Designing a minibinder against ribosomal protein uS17

The target is bacterial uS17, a protein of the small ribosomal subunit. Its site is a patch of β-strands with a hydrophobic center and a charged rim that includes the C-terminal tail.

Target: MKAKKPESGDGTPAAEREANAAKVRQGIVVSNKGDKSITVRIDIARRHPTYEKIVRRSRTLHAHDERNEAGEGDVVRVVETRPLSKTKRWRLVDVVEKAR

Starting binder, 77 residues: GEEDEREDSISTIIAHVRKFRRRLRESPGQSPEALRRAFKDRVRAVKKNDRLDGETVKFAVRILSRILERFLEERER

Modelled complex:
């Protein structure tokens, strides 16, 4: 069956939900010294392979910031995307809280 | 549970950052001393949190310090 927009309000949640299952993460910008690139620290929750228990970790990721709008200390959202470079697999969605 | 309290170090830092920024914004015309007191209070709250390890506390304090510096610079300009 063809996916179809069920409402007139431009919200197409069913089809958009299925097509846009990309991981969106919230984190804090650690560095923005690269042009159009930021380093963001996020929490991850993952099952420990030995304990089979959810274990909290934080890690850093590299994201694309096309407009250089995020600075160190900003709270941002990033989304996983196809690789933009060897290490850059995320892009900036928005800045949630500016440090200033 | 306790697992929930341990899991969200970056989310916990974000919560502290939001509370600190709100306090600074809602205290217009406050002296530099008042701003530094607010900073010390927030740092104490971060350090009281048993769920954050030392490196995460240092990171949080660095972020809060950067926020304070920017607000103080605005007061001076």
């Amino acid at each position: 069956m063809k996916a179809k927009k069920p409402e007139s309000g431009d919200g197409t949640p069913a089809a958009e939900r299925e097509a846009n299952a990309a991981k969106v993460r919230q984190g804090i910008v650690v560095s923005n010294k690269g042009d159009k690139s930021i380093t963001v620290r996020i929490d991850i929750a993952r099952r420990h392979p030995t304990y089979e228990k959810i274990v909290r970790r934080s890690r850093t990721l590299h994201a694309h910031d096309e407009r250089n709008e995020a600075g160190e200390g900003d709270v941002v959202r990033v989304v996983e995307t196809r690789p933009l470079s060897k290490t850059k697999r995320w892009r900036l969605v928005d800045v949630v809280e500016k440090a200033r | 549970g306790e697992e929930d309290e341990r899991e969200d170090s970056i989310s916990t830092i974000i919560a502290h950052v939001r509370k600190f920024r709100r306090r600074l914004r809602e205290s217009p015309g406050q002296s530099p001393e008042a701003l530094r007191r607010a900073f010390k209070d927030r740092v104490r709250a971060v350090k009281k949190n048993d769920r954050l390890d030392g490196e995460t506390v240092k990171f949080a304090v660095r972020i809060l310090s950067r926020i304070l510096e920017r607000f103080l610079e605005e007061r001076e300009r």

Every structure and outcome here is a prediction, with no binding measurements behind it.

At the start, the binder's first and third helices meet around target Ile28. On one side lie the target's Arg41, Asp43 and Arg56, and on the other its Glu72, Glu97 and Arg100. Each design adds substitutions to the template, the best sequence so far, and is compared with it.

Design 1. With D8I, F59Y and R70K, the binder underperforms in silico. In the template, binder Asp8 sits near the like-charged target Asp43, Phe59 covers target Ile28, Val30 and Arg41, and Arg70 rests against target Arg100. The variant has no reliable docked position, so the loss cannot be traced to a contact.

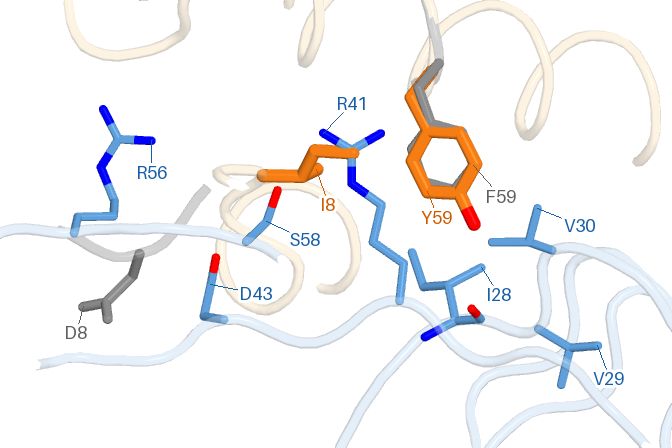
D8I and F59Y overlaid on the template's pose near target Ile28, Val30, Arg41 and Asp43, with old side chains gray, new ones orange and target residues blue. Dashes in these pictures mark polar contacts in a single prediction; the text counts only contacts that most of the models share.

Design 2. E7T, I13A and E74W come out behind in the prediction. They replace binder residues that lie against target Arg56, pack on target Ile28 and pair with target Arg100, respectively. Alanine could leave a gap over the hydrophobic center, but the placement is again too uncertain to tell.

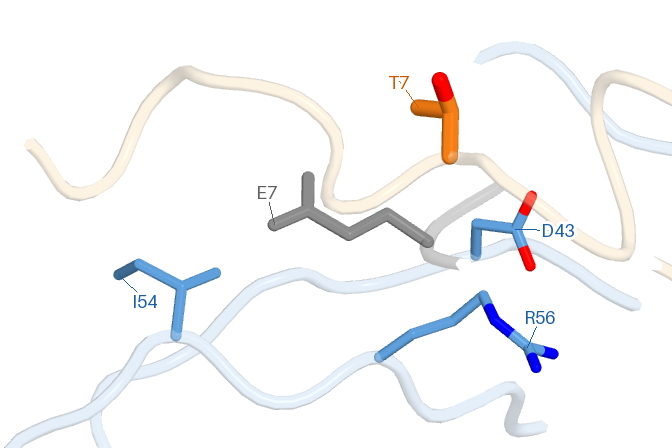
E7T overlaid on the template's pose, with target Asp43, Ile54 and Arg56.

Design 3. The combination S9P, I67R and E74D is far superior by the score. At the start of helix 1, binder Pro9 trades serine's hydrogen bonds to target Asp43 for packing on target Arg56, Arg57 and Ser58. Proline suits a helix's first turn and may steady it. On helix 3, Arg67 keeps isoleucine's contact with target Ala99 while adding a salt bridge to target Glu97 and a hydrogen bond to the target's Gly73 backbone. The shorter Asp74 gives up the bridge to target Arg100. Pro9 and Arg67 are both plausible sources of the gain, and all three substitutions enter the template.

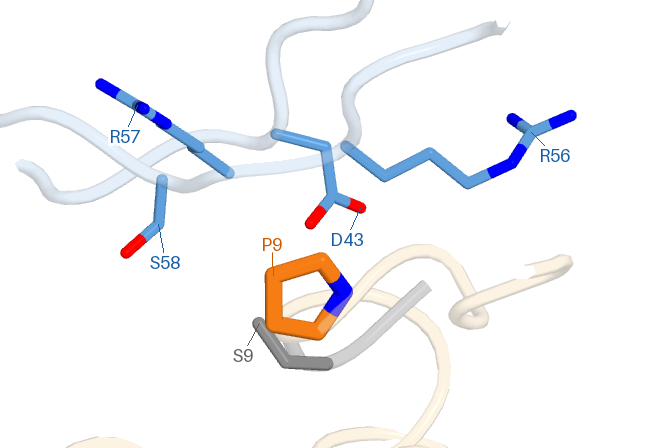
S9P beside target Asp43, Arg56, Arg57 and Ser58.

Design 4. E3D, I14L, R25I and I63Y are predicted to destabilize the complex severely. Binder Leu14 retains target Ile28 and Val75 but loses Gln26, and Ile25 cannot make arginine's hydrogen bond to the target's Arg100 backbone. Tyr63 stays on target Ile28 and adds a bond to the Gly73 backbone, yet binder Ile13 comes off Ile28. Residue 3 makes no lasting contact either way. Reshaping the central side chains may spoil their joint fit.

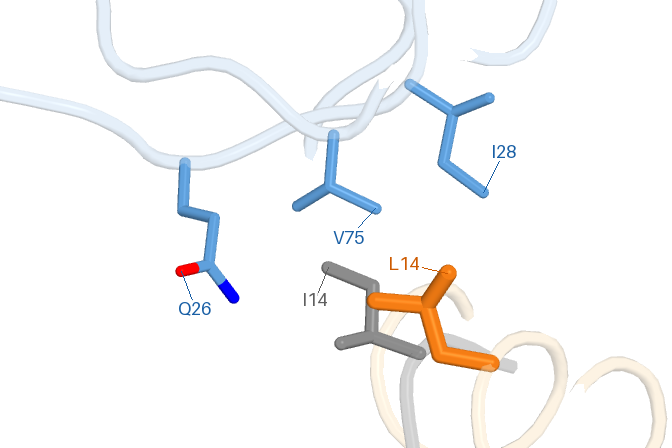
I14L with target Gln26, Ile28 and Val75.

Design 5. R6A, R18A and E55D are predicted to be tolerated, with the score essentially unchanged. Binder Arg6 only grazes target Arg56 to begin with, and Asp55 preserves glutamate's salt bridge to target Arg41. Ala18 loses a bridge to target Glu97, perhaps cheaply because binder Arg21 and Arg67 also pair with that carboxylate. The template stays as it is.

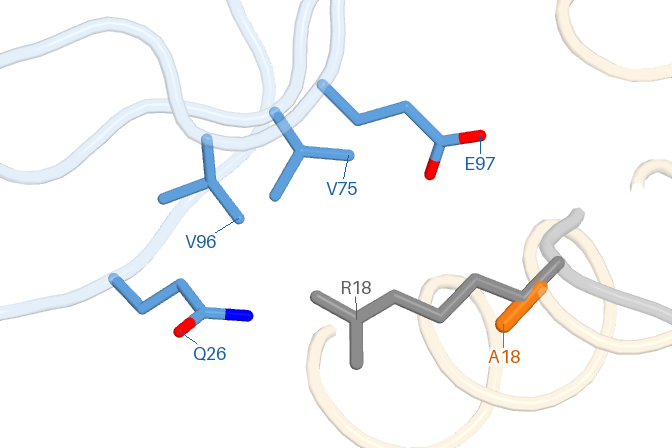
R18A with target Gln26, Val75, Val96 and Glu97.

Design 6. The variant carrying E7M, R18K and F59Y is inferior by the score. Binder Met7 gains a backbone hydrogen bond to target Arg56, while Lys18 hardly reaches target Glu97. Tyr59 holds target Val30 but loses Ile28 and Arg41. Since alanine is tolerated at 18, I suspect the tyrosine, whose hydroxyl may push the ring out of position.

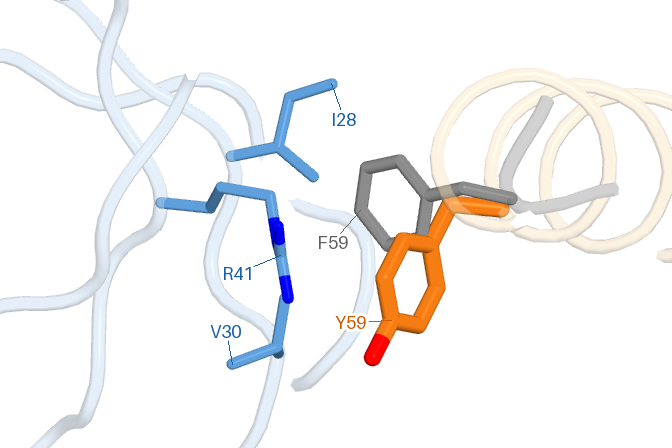
F59Y with target Ile28, Val30 and Arg41.

Design 7. Together, E55D, T56D and R66I outperform the template in silico. Binder Thr56 has no lasting contact, whereas Asp56 forms a salt bridge to target Arg41 and a hydrogen bond to target Ser58. Asp55 largely lets go of that arginine. Ile66 still packs on target Glu72, without the former salt bridge. The carboxylate at 56 seems better placed than the one at 55, though its effect is not isolated. All three are carried forward.

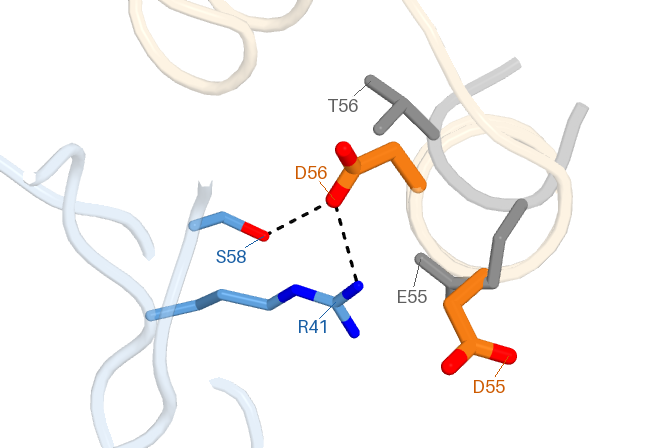
T56D and E55D beside target Arg41 and Ser58.

Design 8. D4P, D8G, A45L and S65G come out level in the prediction. Binder Asp8 pairs with target Arg56 but also presses on the like-charged target Asp43. Gly8 gives up both attraction and repulsion, which may cancel. Pro4 loses only glancing contacts, and binder positions 45 and 65 lie off the interface. None is kept.

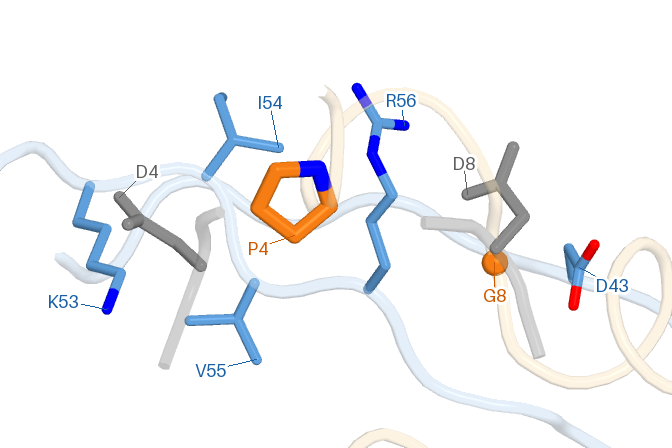
D8G and D4P near target Asp43, Lys53, Ile54 and Arg56.

Design 9. D4K, R21K, D55E and R67E are predicted to be highly damaging. No dependable binding arrangement emerges, so any explanation rests on the template, where binder Arg21 and Arg67 both pair with target Glu97 and residues 4 and 55 only brush the target. Glu67 would put a negative charge beside that glutamate, and Lys21 would shorten its other partner.

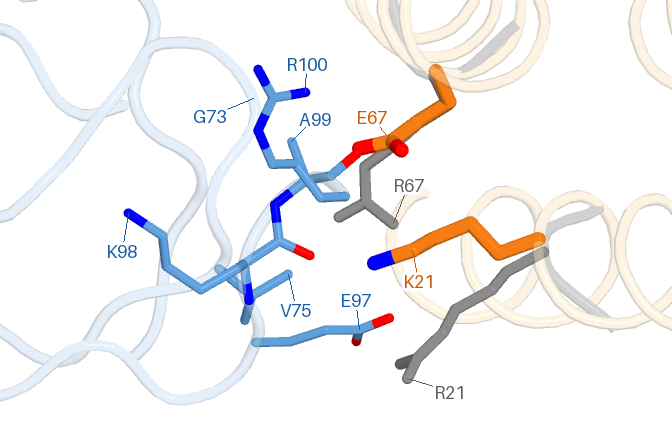
R67E and R21K overlaid on the template's pose, with target Gly73, Glu97, Lys98 and Ala99.

Design 10. E3P, D4P, R6P and D8G, all in the binder's N-terminal loop, leave the score about where it was. Residues 3 and 4 have little contact to lose, and Gly8 again withdraws from target Asp43 and Arg56. Pro6 keeps the backbone hydrogen bond to target Arg56, presumably through its carbonyl, which needs no particular side chain. The template is retained.

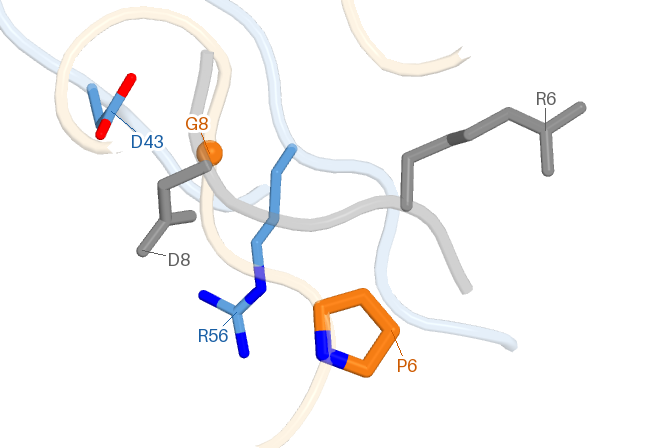
D8G and R6P with target Asp43 and Arg56.

Design 11. With D4G, D41R and R67I, the design comes out behind in the prediction. Binder position 4 is peripheral, and binder position 41, on helix 2, has no lasting target contact. Restoring isoleucine at 67 removes the salt bridge to target Glu97 and the bond to the target's Gly73 backbone, leaving a faint touch on Ala99. That is the likeliest cause, and suggests Arg67 contributes to the gain in design 3.

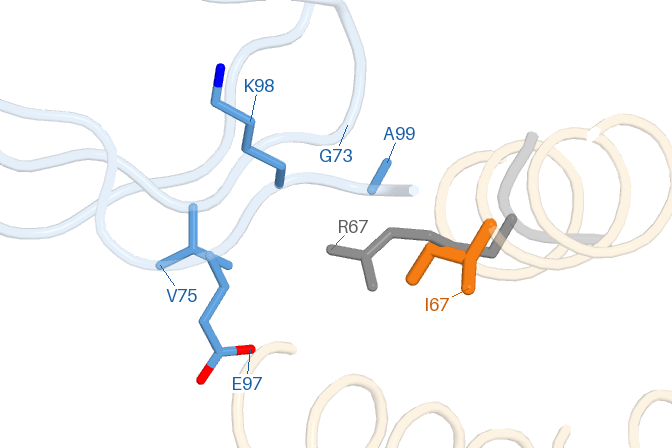
R67I with target Gly73, Glu97, Lys98 and Ala99.

Design 12. R6Q, R67V and R70D underperform badly in silico, and the binder cannot be placed with confidence. Valine cannot supply binder Arg67's charge. In the template, binder Arg70 bonds to the target's Glu72 backbone and packs on Ala99 and Arg100, where a short acid seems a poor replacement. Position 6, which binds through its backbone, is a weaker suspect.

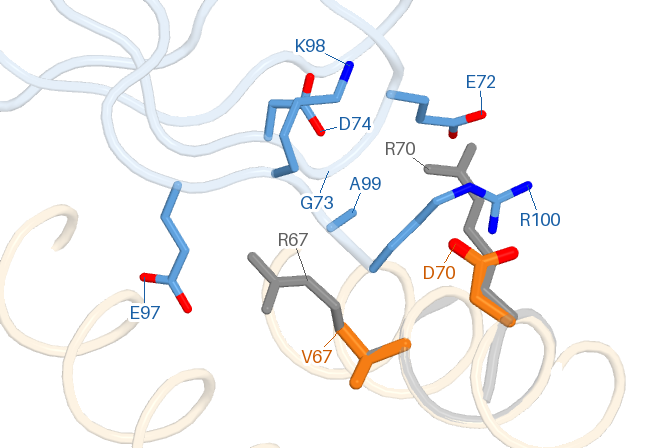
R67V and R70D overlaid on the template's pose, with target Glu72, Gly73, Glu97, Ala99 and Arg100.

Design 13. The set D8E, I10V and F59N is far inferior by the score. Binder Glu8 remains near target Asp43 and loses the salt bridge to target Arg56. Val10 keeps most of isoleucine's contacts but no longer reaches target Ser58. Asn59 touches only target Val30, and binder Ile13 also leaves target Ile28. The smaller side chains probably leave the hydrophobic center underfilled.

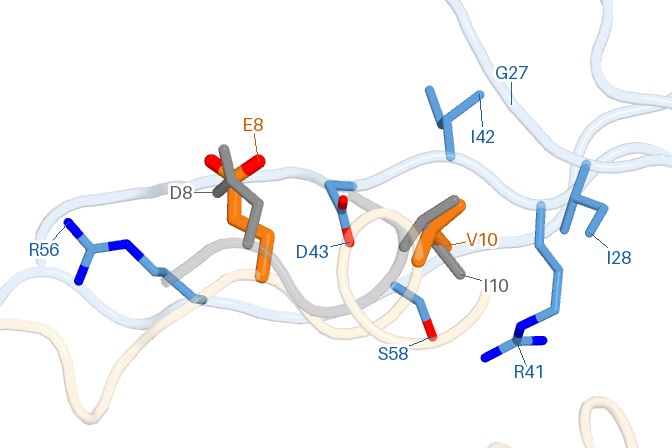
I10V and D8E among target Gly27, Ile28, Arg41, Asp43, Arg56 and Ser58.

Design 14. R6P, E7F and R67F are predicted to destabilize the complex strongly. Binder Pro6 now packs on target Arg56 without the backbone bond, and Phe7, like the glutamate, only skims it. Phe67 lies on target Lys98 and Ala99 but forfeits the polar links to Glu97 and Gly73. Pro6 is tolerated in design 10, so suspicion falls mainly on the ring at 67.

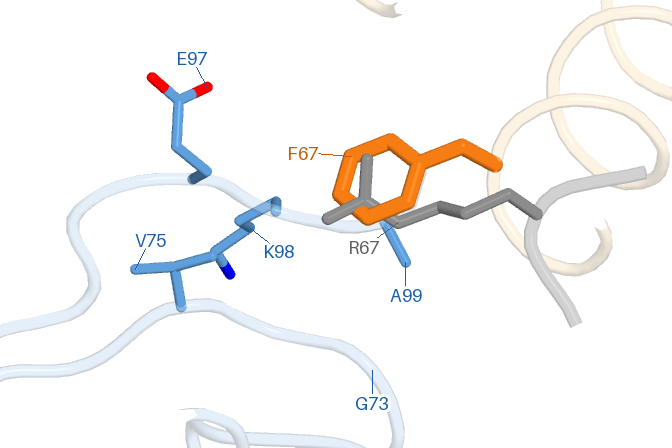
R67F with target Gly73, Glu97, Lys98 and Ala99.

Design 15. D8G, S11M, V17A and K47R are predicted to be advantageous. Binder Met11 loses serine's side-chain hydrogen bond to target Asp43, keeps the backbone one, and adds packing on target Gln26. Gly8 eases away from target Asp43 and Arg56, while binder residues 17 and 47 make no lasting contact. Arg67 loses target Gly73 and Ala99 but retains Glu97. As earlier designs with D8G are neutral, methionine's added packing is the most plausible gain, though it is not tested alone. All four join the template.

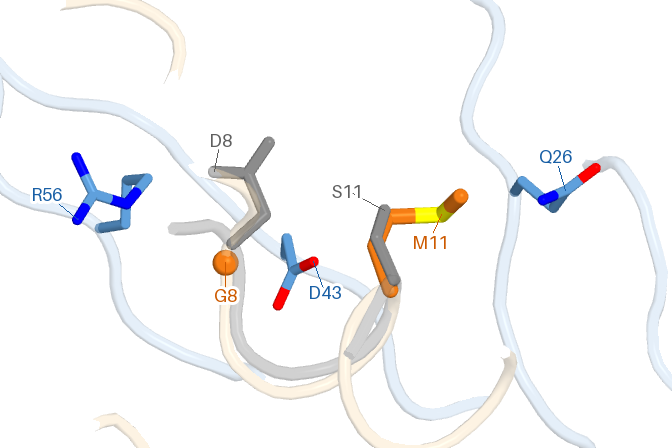
D8G and S11M with target Gln26, Asp43 and Arg56.

Design 16. The binder with R6F, E7D, M11Q and R67F underperforms in silico. Its contacts with target Arg56 through positions 6 and 7 are unchanged. Gln11 replaces packing on target Gln26 with a hydrogen bond, and Phe67 exchanges the salt bridge to target Glu97 for packing on Ala99. The lost charge pair fits the pattern at 67, although losing methionine may also count.

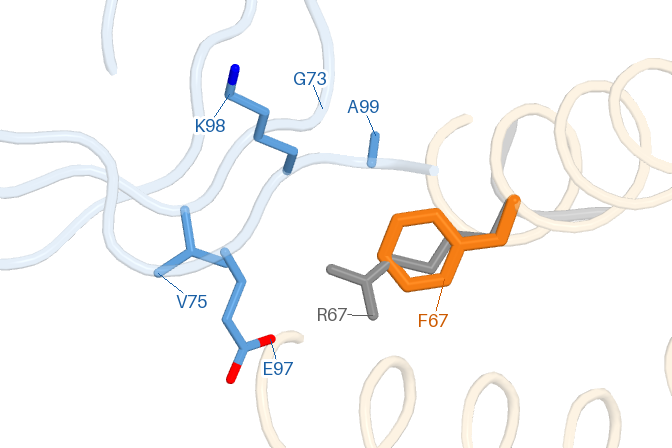
R67F beside target Val75, Glu97, Lys98 and Ala99.

Design 17. D55N, F59M and D74A come out behind in the prediction. Binder Met59 keeps target Val30 and Arg41 but misses Ile28, as tyrosine and asparagine do. Asn55 and Ala74 shed faint contacts with target Arg41 and Arg100, respectively, and binder Asp56 loses its salt bridge to Arg41. Both the poorer hydrophobic cover and the lost bridge could contribute.

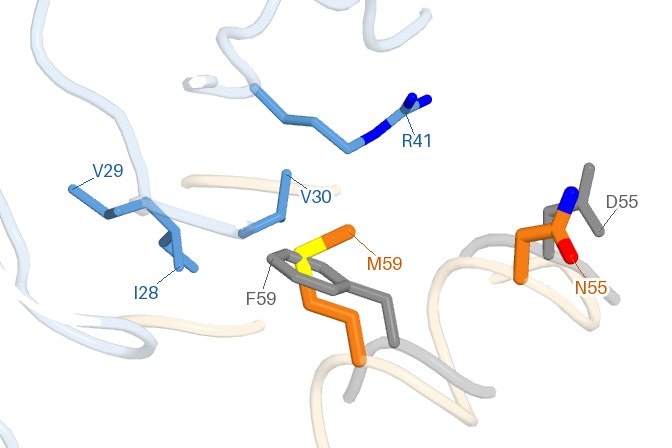
F59M and D55N with target Ile28, Val30 and Arg41.

The best overall is design 15, which is far superior to the start by the score and has a confidently predicted interface. It carries D8G, S9P, S11M, V17A, K47R, E55D, T56D, R66I, I67R and E74D.

Final binder: GEEDEREGPIMTIIAHARKFRRRLRESPGQSPEALRRAFKDRVRAVRKNDRLDGDDVKFAVRILSIRLERFLEDRER

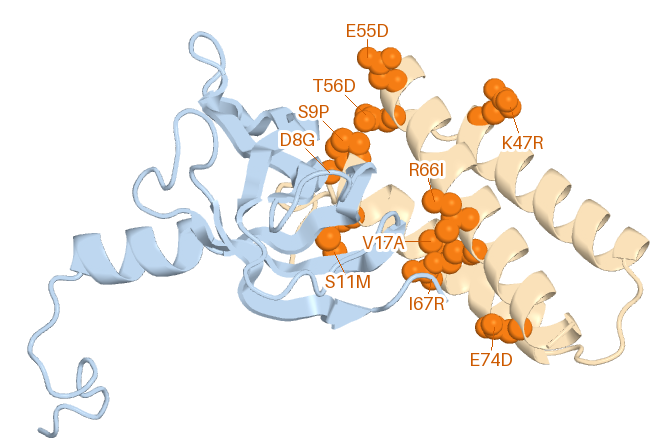
The final complex, with the target pale blue, the binder pale orange and side chains that differ from the start as orange spheres.

The predictions favor close hydrophobic cover of target Ile28 by binder Ile10, Ile13, Ile14, Phe59 and Ile63. Every design that alters one of these fares worse, though always alongside other substitutions. Phenylalanine at 59 is the only residue modelled there that spans target Ile28, Val30 and Arg41. At the start of helix 1, the favored arrangement has Pro9 against the target's Arg56 to Ser58, the backbone of residues 10 and 11 bonded to target Asp43, and Met11 on target Gln26.

At the rim, the predictions favor complementary charges: binder Asp56 for target Arg41, and Arg67 for target Glu97, supported by Arg21. Binder Arg62 pairs with target Glu72, and Arg70 lies along target Arg100. Arg18 and much of the N-terminal loop appear more forgiving. The changes to avoid, on this computed evidence, are shrinking or reshaping the central hydrophobic side chains and putting an acidic or nonpolar residue at binder position 67.